The target was regulatory protein RecX from Rhodospirillales, possibly a single domain of it.

Target sequence: MDKKTARKKPRKATQTSLENAALYYLERFATSAENLRDVLMRRVERSVRHHDTDPHEGAAFVDALIVRYLECGLLDDLAFARTQAASMNRRGKSIRAIRARLMQKRVSSADIDDAVEALAQETPSPDLAAAIAYAKKRRLGPWRTREKDEDGREKELAALARSGFSYSIARLIVETEDTADIEAELERS

Starting minibinder sequence: RLYREVRRRARELGPDDPWEILRVIVQVMKENGIDFYGAQNFRVVKALFRYFSRRRRRRRRRR

In silico complex, binder last:
């Protein structure tokens, strides 16, 4: 039994239905061209199983849509990567975490490299900025609200390491007593 | 503001290709620093595209 009602815009993968699916997906999710292609191809594969859809014709519809969306700029892997990198960095994510996420989203290594470079131009010490945002959120280092014991510094260093921050940055966060000194260091960067 | 700029550029281009209209919409959004990957902003892009495409599809069906 089909999971969907028998209405217009059938589950059959036509050029129109694939366009509608693409726009619906993009409204909900920012994505790379390759990832969107995979999403649309799953619709084609489903249509082949349940209809008289020619898989080569379906793939051609998908490829044409991807090309058109790239030509008009609706798909733009570099813009996607740059936007995601900046957003993740503001939320306290390290460069390493940003690279891993963009790879997961099927962004090319060249576009990832460009996005990370662009982030560094706008935020000269992106890992330090991220570590500060993370430490504030997690109450680490000078933002701690409880008196640390001798093991407290090691636990905070481990937390920062697990989040992908370098040892030198983790040490700076944990060993600085005054938040103003860390914030001044970021402003100088 | 955005709507008027889209209409102005679409009129200047002349041809009634819906993909040209989409390109103009995307260009105007980018020029204004608007990240259309947010759901609200993409909804605007989608609405404008469908509005101009619907009007143009009637003209394209002539033979």
């Amino acid at each position: 039994m089909d999971k969907k009602t028998a209405r217009k815009k059938p589950r059959k993968a036509t050029q129109t239905s694939l366009e509608n699916a693409a726009l619906y997906y993009l409204e909900r999710f920012a994505t790379s061209a390759e990832n969107l292609r995979d999403v649309l191809m799953r619709r084609v594969e489903r249509s082949v199983r349940h209809h008289d859809t020619d898989p080569h014709e379906g793939a051609a519809f998908v490829d044409a849509l991807i090309v058109r969306y790239l030509e008009c700029g609706l798909l733009d892997d570099l813009a996607f990567a740059r936007t995601q990198a900046a957003s993740m960095n503001r939320r306290g994510k390290s460069i390493r975490a940003i690279r891993a996420r963009l790879m997961q989203k099927r962004v090319s290594s060249a576009d990832i490299d460009d996005a990370v470079e662009a982030l560094a131009q706008e935020t000269p010490s992106p890992d330090l900025a991220a570590a500060i945002a993370y430490a504030k959120k997690r109450r680490l280092g000078p933002w701690r609200t409880r008196e640390k014991d001798e093991d407290g510094r090691e636990k905070e260093l481990a937390a920062l390491a697990r989040s992908g921050f370098s040892y030198s940055i983790a040490r700076l966060i944990v060993e600085t007593e005054d938040t103003a000194d860390i914030e001044a260091e970021l402003e100088r960067s | 503001r955005l709507y008027r700029e889209v209409r102005r550029r679409a009129r200047e281009l002349g041809p009634d290709d819906p993909w040209e209209i989409l390109r103009v919409i995307v260009q105007v959004m980018k020029e204004n620093g608007i990240d259309f990957y947010g759901a609200q902003n993409f909804r605007v892009v989608k609405a404008l595209f469908r509005y101009f495409s619907r009007r143009r599809r009637r003209r394209r069906r002539r033979r």

All structures were computed, and each effect came from comparing predicted interfaces rather than from measurement.

The first step was Q40→E/K46→V. Binder loop residue Q40 had no consistent contact, while K46, in helix 3, lay against target L23 and formed a salt bridge with E27. The variant was predicted to bind better and became the running best. E40 stayed unengaged, V46 rested on target L23 and E27, and binder R50 now supplied a salt bridge to E27. Binder D35 gained a hydrogen bond to target T83, while F42 left target L23 and E27. A compact nonpolar residue may suit position 46, although neither substitution was tested alone.

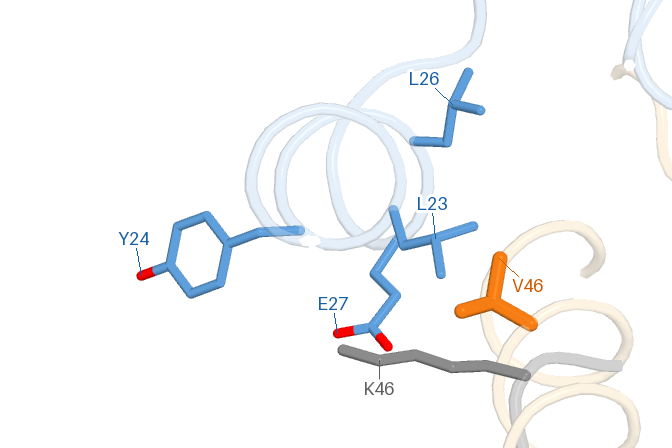
K46→V near target L23, L26 and E27, with the old side chain gray, the new one orange and target residues blue. In every panel, a dashed line is a polar contact in that particular model; the text follows the consensus of the predictions, so the two can differ.

Next came D35→N/F42→G/R50→Y. Binder D35 had hydrogen-bonded to target T83, F42 had touched target L26, A30 and L74, and R50 had met target L23 and E27. Predicted binding was improved, and all three were carried forward. N35 kept the hydrogen bond, G42 only grazed the target, and Y50 kept target L23 without the salt bridge. The contacts did not explain the gain.

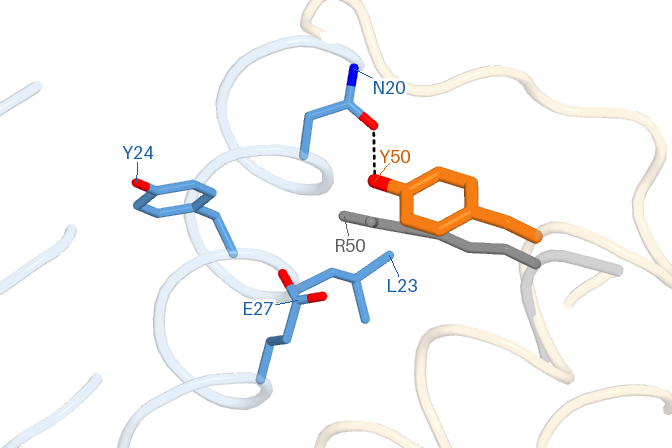
R50→Y beside target N20, L23, Y24 and E27.

Y37→Q/A39→V altered the binder loop, where Y37 hydrogen-bonded to the backbone of target G73 and lay along L75, D76 and A79, and A39 brushed target E27. The pair was predicted to be harmful. Q37 shifted to target A79, F80 and T83 without the hydrogen bond, and V39 added little. Losing the tyrosine's hold on the target loop may have contributed.

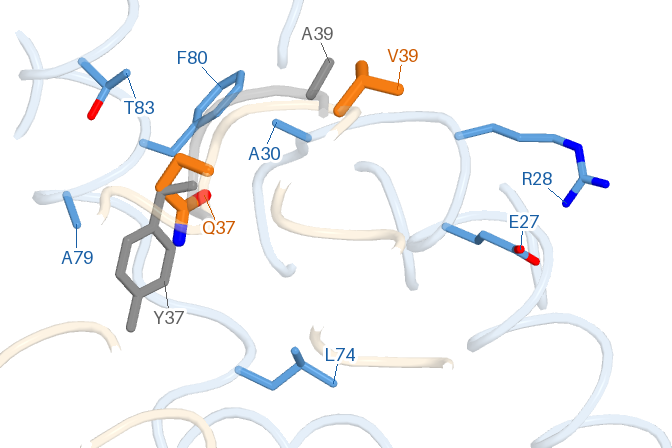
Y37→Q/A39→V with target E27, R28, A79, F80 and T83.

Y37→R/V46→R replaced the same tyrosine and the valine resting on target E27. This was predicted to destabilize the complex greatly. No reliable binding arrangement emerged, so the cause was uncertain, though long, charged side chains may fit these sites poorly.

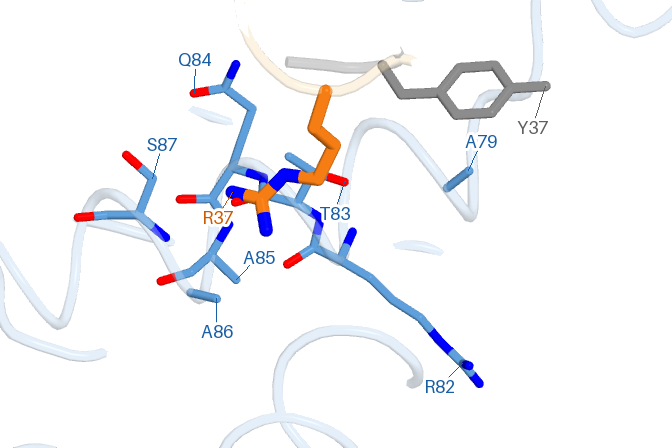
Y37→R, overlaid on the earlier design's pose, near target A79, R82 and T83.

In Y37→Q/G38→R/V45→F, the tyrosine changed along with G38, which skimmed target A30 and T83, and V45, which touched target L74. Predicted binding was essentially unchanged, and the running best was retained. Q37 again moved to target A79, F80 and T83, R38 approached the like-charged target R90, and F45 kept target L74. Either the tyrosine was dispensable here or another substitution offset its loss.

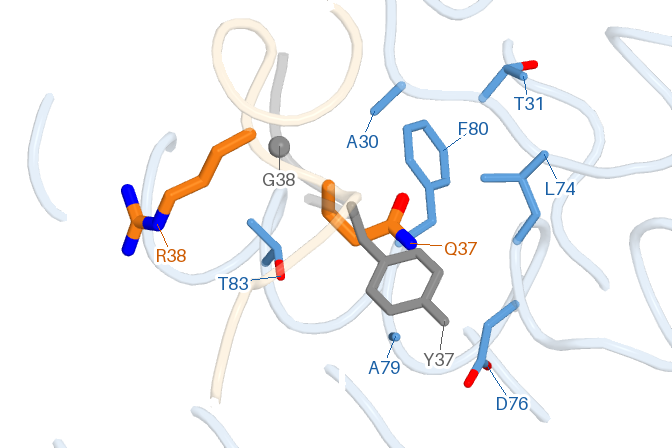
Y37→Q/G38→R amid target A30, D76, A79, F80 and T83.

R23→E/Y37→Q combined the glutamine with a charge reversal in binder helix 2, where R23 lay against target C72. The variant was predicted to bind far worse and could not be placed reliably. Since Q37 had been tolerated in the previous step, E23 was a plausible contributor.

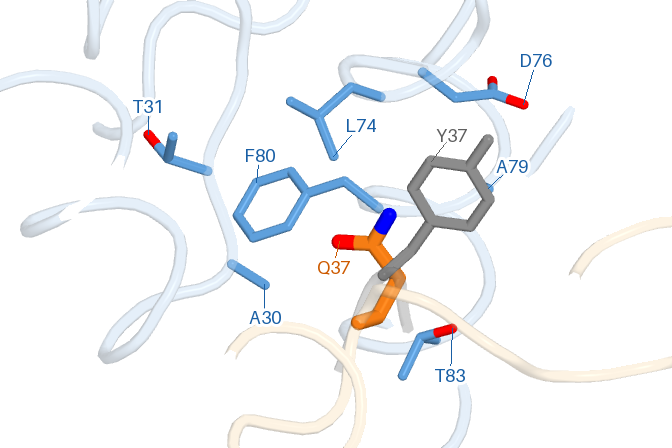
Y37→Q alongside target L74, D76, A79, F80 and T83.

F36→D/G42→Q changed a loop phenylalanine touching target L74 and the helix 3 glycine that grazed target L26 and E27. Predicted binding was sharply reduced. Q42 reached target L26 and hydrogen-bonded to the A30 backbone, but D36 left target L74 and binder N35 lost its hydrogen bond to target T83. A carboxylate was probably a poor replacement for a ring covering leucine.

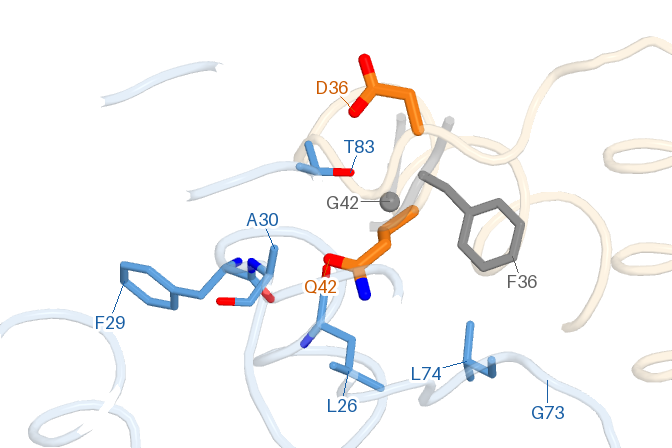
F36→D/G42→Q with target L26, A30, L74 and T83.

W19→D/V26→L addressed helix 2, where W19 spanned target L65, R68 and Y69, and V26 met target G73 and L74. The step was predicted to be harmful. L26 preserved the valine's contacts, whereas D19 retained only target R68, now through a salt bridge. An exposed ion pair apparently could not replace the tryptophan's broad surface.

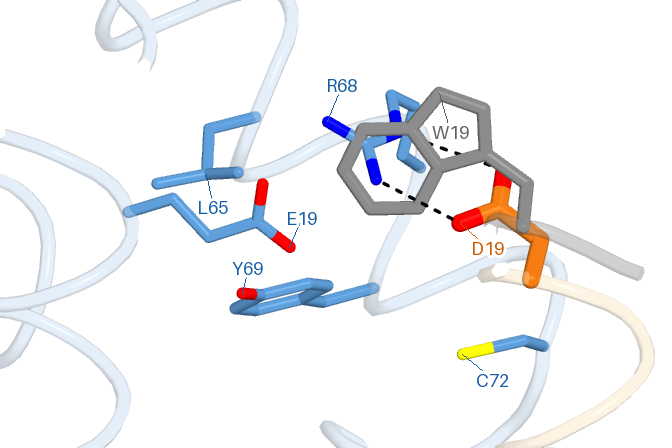
W19→D facing target L65, R68 and Y69.

V26→W/V45→L/R59→W enlarged two binder valines that touched target L74 and replaced an arginine with no lasting contact. The combination was predicted to destabilize the complex severely, and its placement was unreliable. Position 45 had accepted phenylalanine, so crowding by W26 against the target loop was a possible cause.

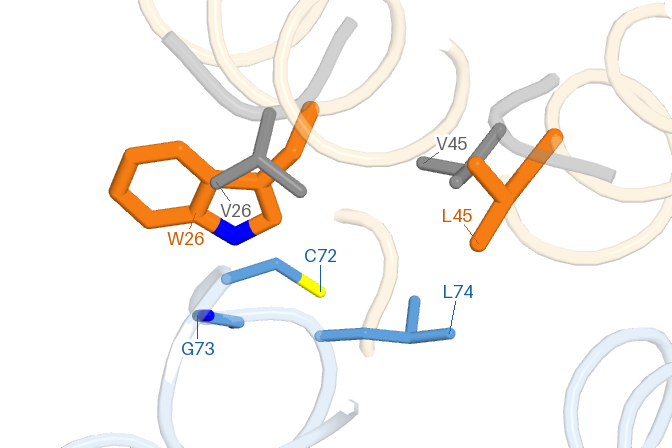
V26→W/V45→L around target C72, G73 and L74.

Y37→Q/G42→Q/Y50→R involved the tyrosine on the target's G73 loop, the glycine near target L26 and the tyrosine on target L23. The resulting design was predicted to bind worse. R50 regained the salt bridge to target E27, but Q37 lacked the backbone hydrogen bond and Q42 made only glancing contacts. The restored ion pair seemed insufficient to offset the other changes.

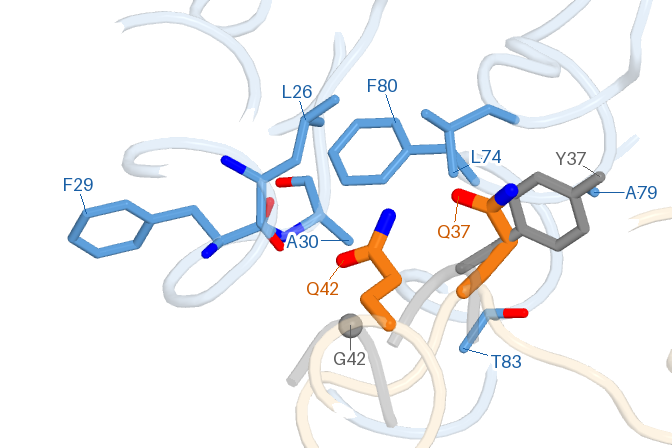
Y37→Q/G42→Q near target L26, F29, A30, A79 and F80.

W19→V/F49→L shrank the binder aromatics lying on target L65, R68 and Y69 and on target L23, respectively. Predicted binding was reduced. V19 reached only target R68, and L49 left target L23, scarcely reaching L74. Binder L22 also lost target L74, and R43 lost target E27. Smaller side chains probably covered these helical surfaces less well.

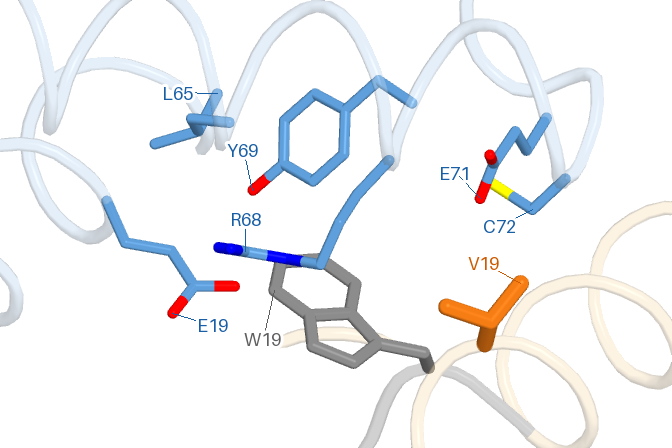
W19→V opposite target L65, R68 and Y69.

Y37→Q/A39→S again exchanged the tyrosine bonded to target G73, together with the alanine near target E27. The pair was predicted to be very harmful. Q37 hydrogen-bonded to the target L74 backbone without the tyrosine's other contacts, and S39 had no steady partner. These changes did not fully explain the size of the loss.

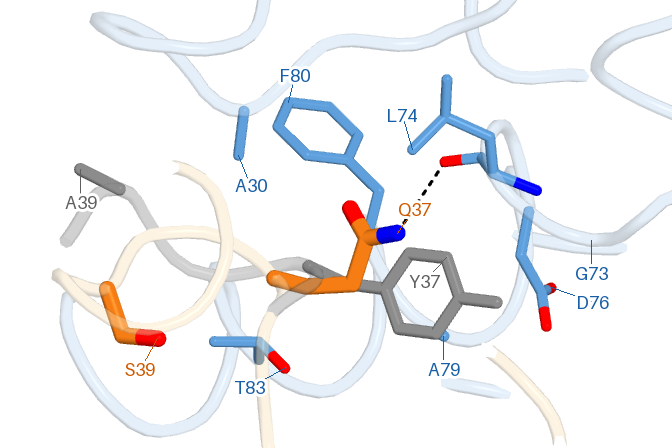
Y37→Q/A39→S beside target G73, L74, D76 and A79.

R23→I/R43→E removed the binder arginines that touched target C72 and E27, respectively. The variant was predicted to bind much worse. I23 hardly reached target C72, while E43 remained against target E27, where like charges probably repelled.

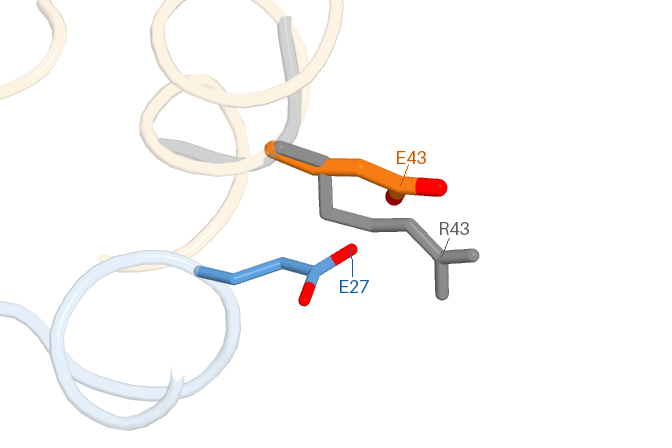
R43→E next to target E27.

F49→W/Y50→R changed neighboring helix 3 residues that both rested on target L23. This was predicted to stabilize the complex, and it became the running best. Both kept target L23, while W49 added a hydrogen bond to target E19 and R50 restored the salt bridge to E27. Binder V46 also gained target L26, although V26 lost target L74. Each side chain could cover the leucine while offering a polar group to a glutamate, which may explain their joint benefit.

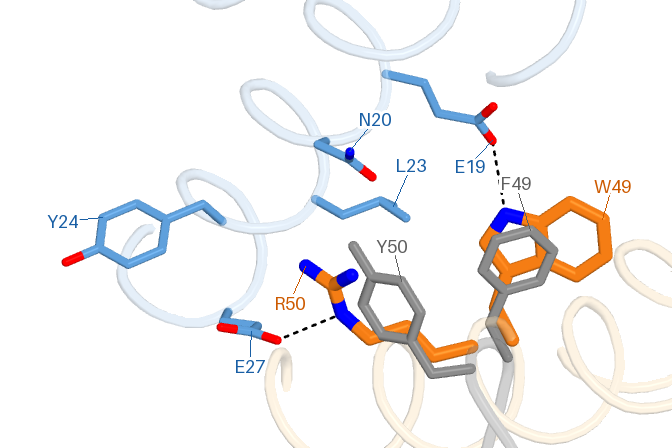
F49→W/Y50→R with target E19, L23 and E27.

F36→N/G38→W replaced the phenylalanine on target L74 and the glycine close to target A30 and T83. Predicted binding was greatly reduced, with no dependable arrangement of the complex. As with D36, losing nonpolar cover of target L74 may have mattered, and W38 may have crowded the loop.

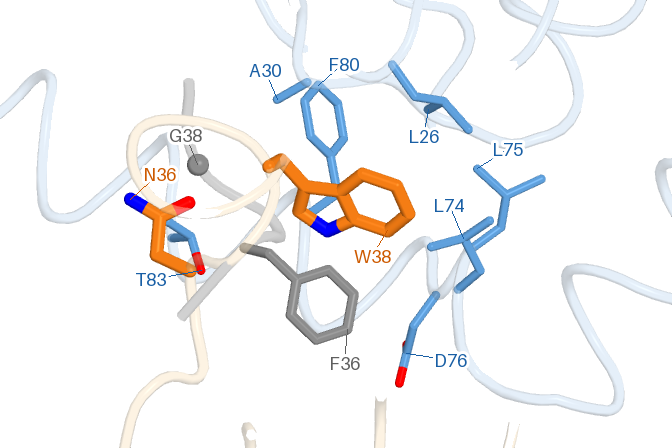
F36→N/G38→W, overlaid on the earlier design's pose, near target A30, L74 and T83.

The overall best design carried D35→N/Q40→E/F42→G/K46→V/F49→W, with position 50 back to arginine. It was predicted to bind far better than the starting design, through a confidently modelled interface.

Final sequence: RLYREVRRRARELGPDDPWEILRVIVQVMKENGINFYGAENGRVVVALWRYFSRRRRRRRRRR

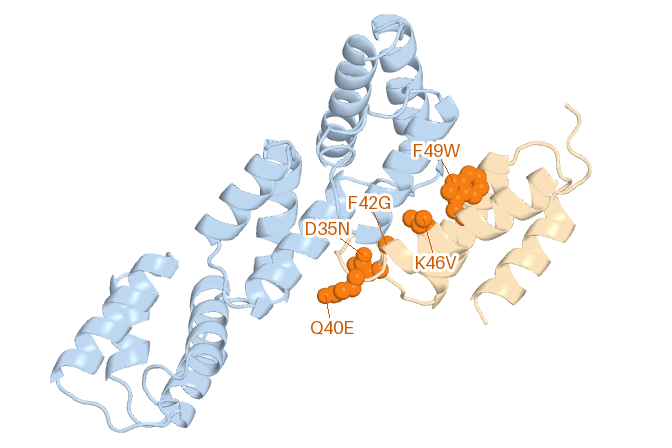
The final complex, with the target pale blue, the binder pale orange and side chains differing from the start as orange spheres.

Although substitutions were only tested in groups, the predictions favored nonpolar cover of the target's leucines, edged by polar contacts. In binder helix 2, they favored a large aromatic at 19 against target R68 and Y69, leucine at 22 beside it, arginine at 23 on target C72 despite the nearby R68, and a modest side chain at 26 against target G73. In the binder loop, they favored asparagine at 35 for target T83, phenylalanine at 36 for target L74 and, less conclusively, tyrosine at 37 for the target G73 backbone. In helix 3, they favored glycine at 42, nonpolar residues at 45 and 46, tryptophan at 49 for target L23 and E19, and arginines at 43 and 50 facing target E27. The predictions disfavored combinations that shrank W19, replaced R23, made position 36 polar, put tryptophan at 26 or 38, or set an acidic residue against target E27.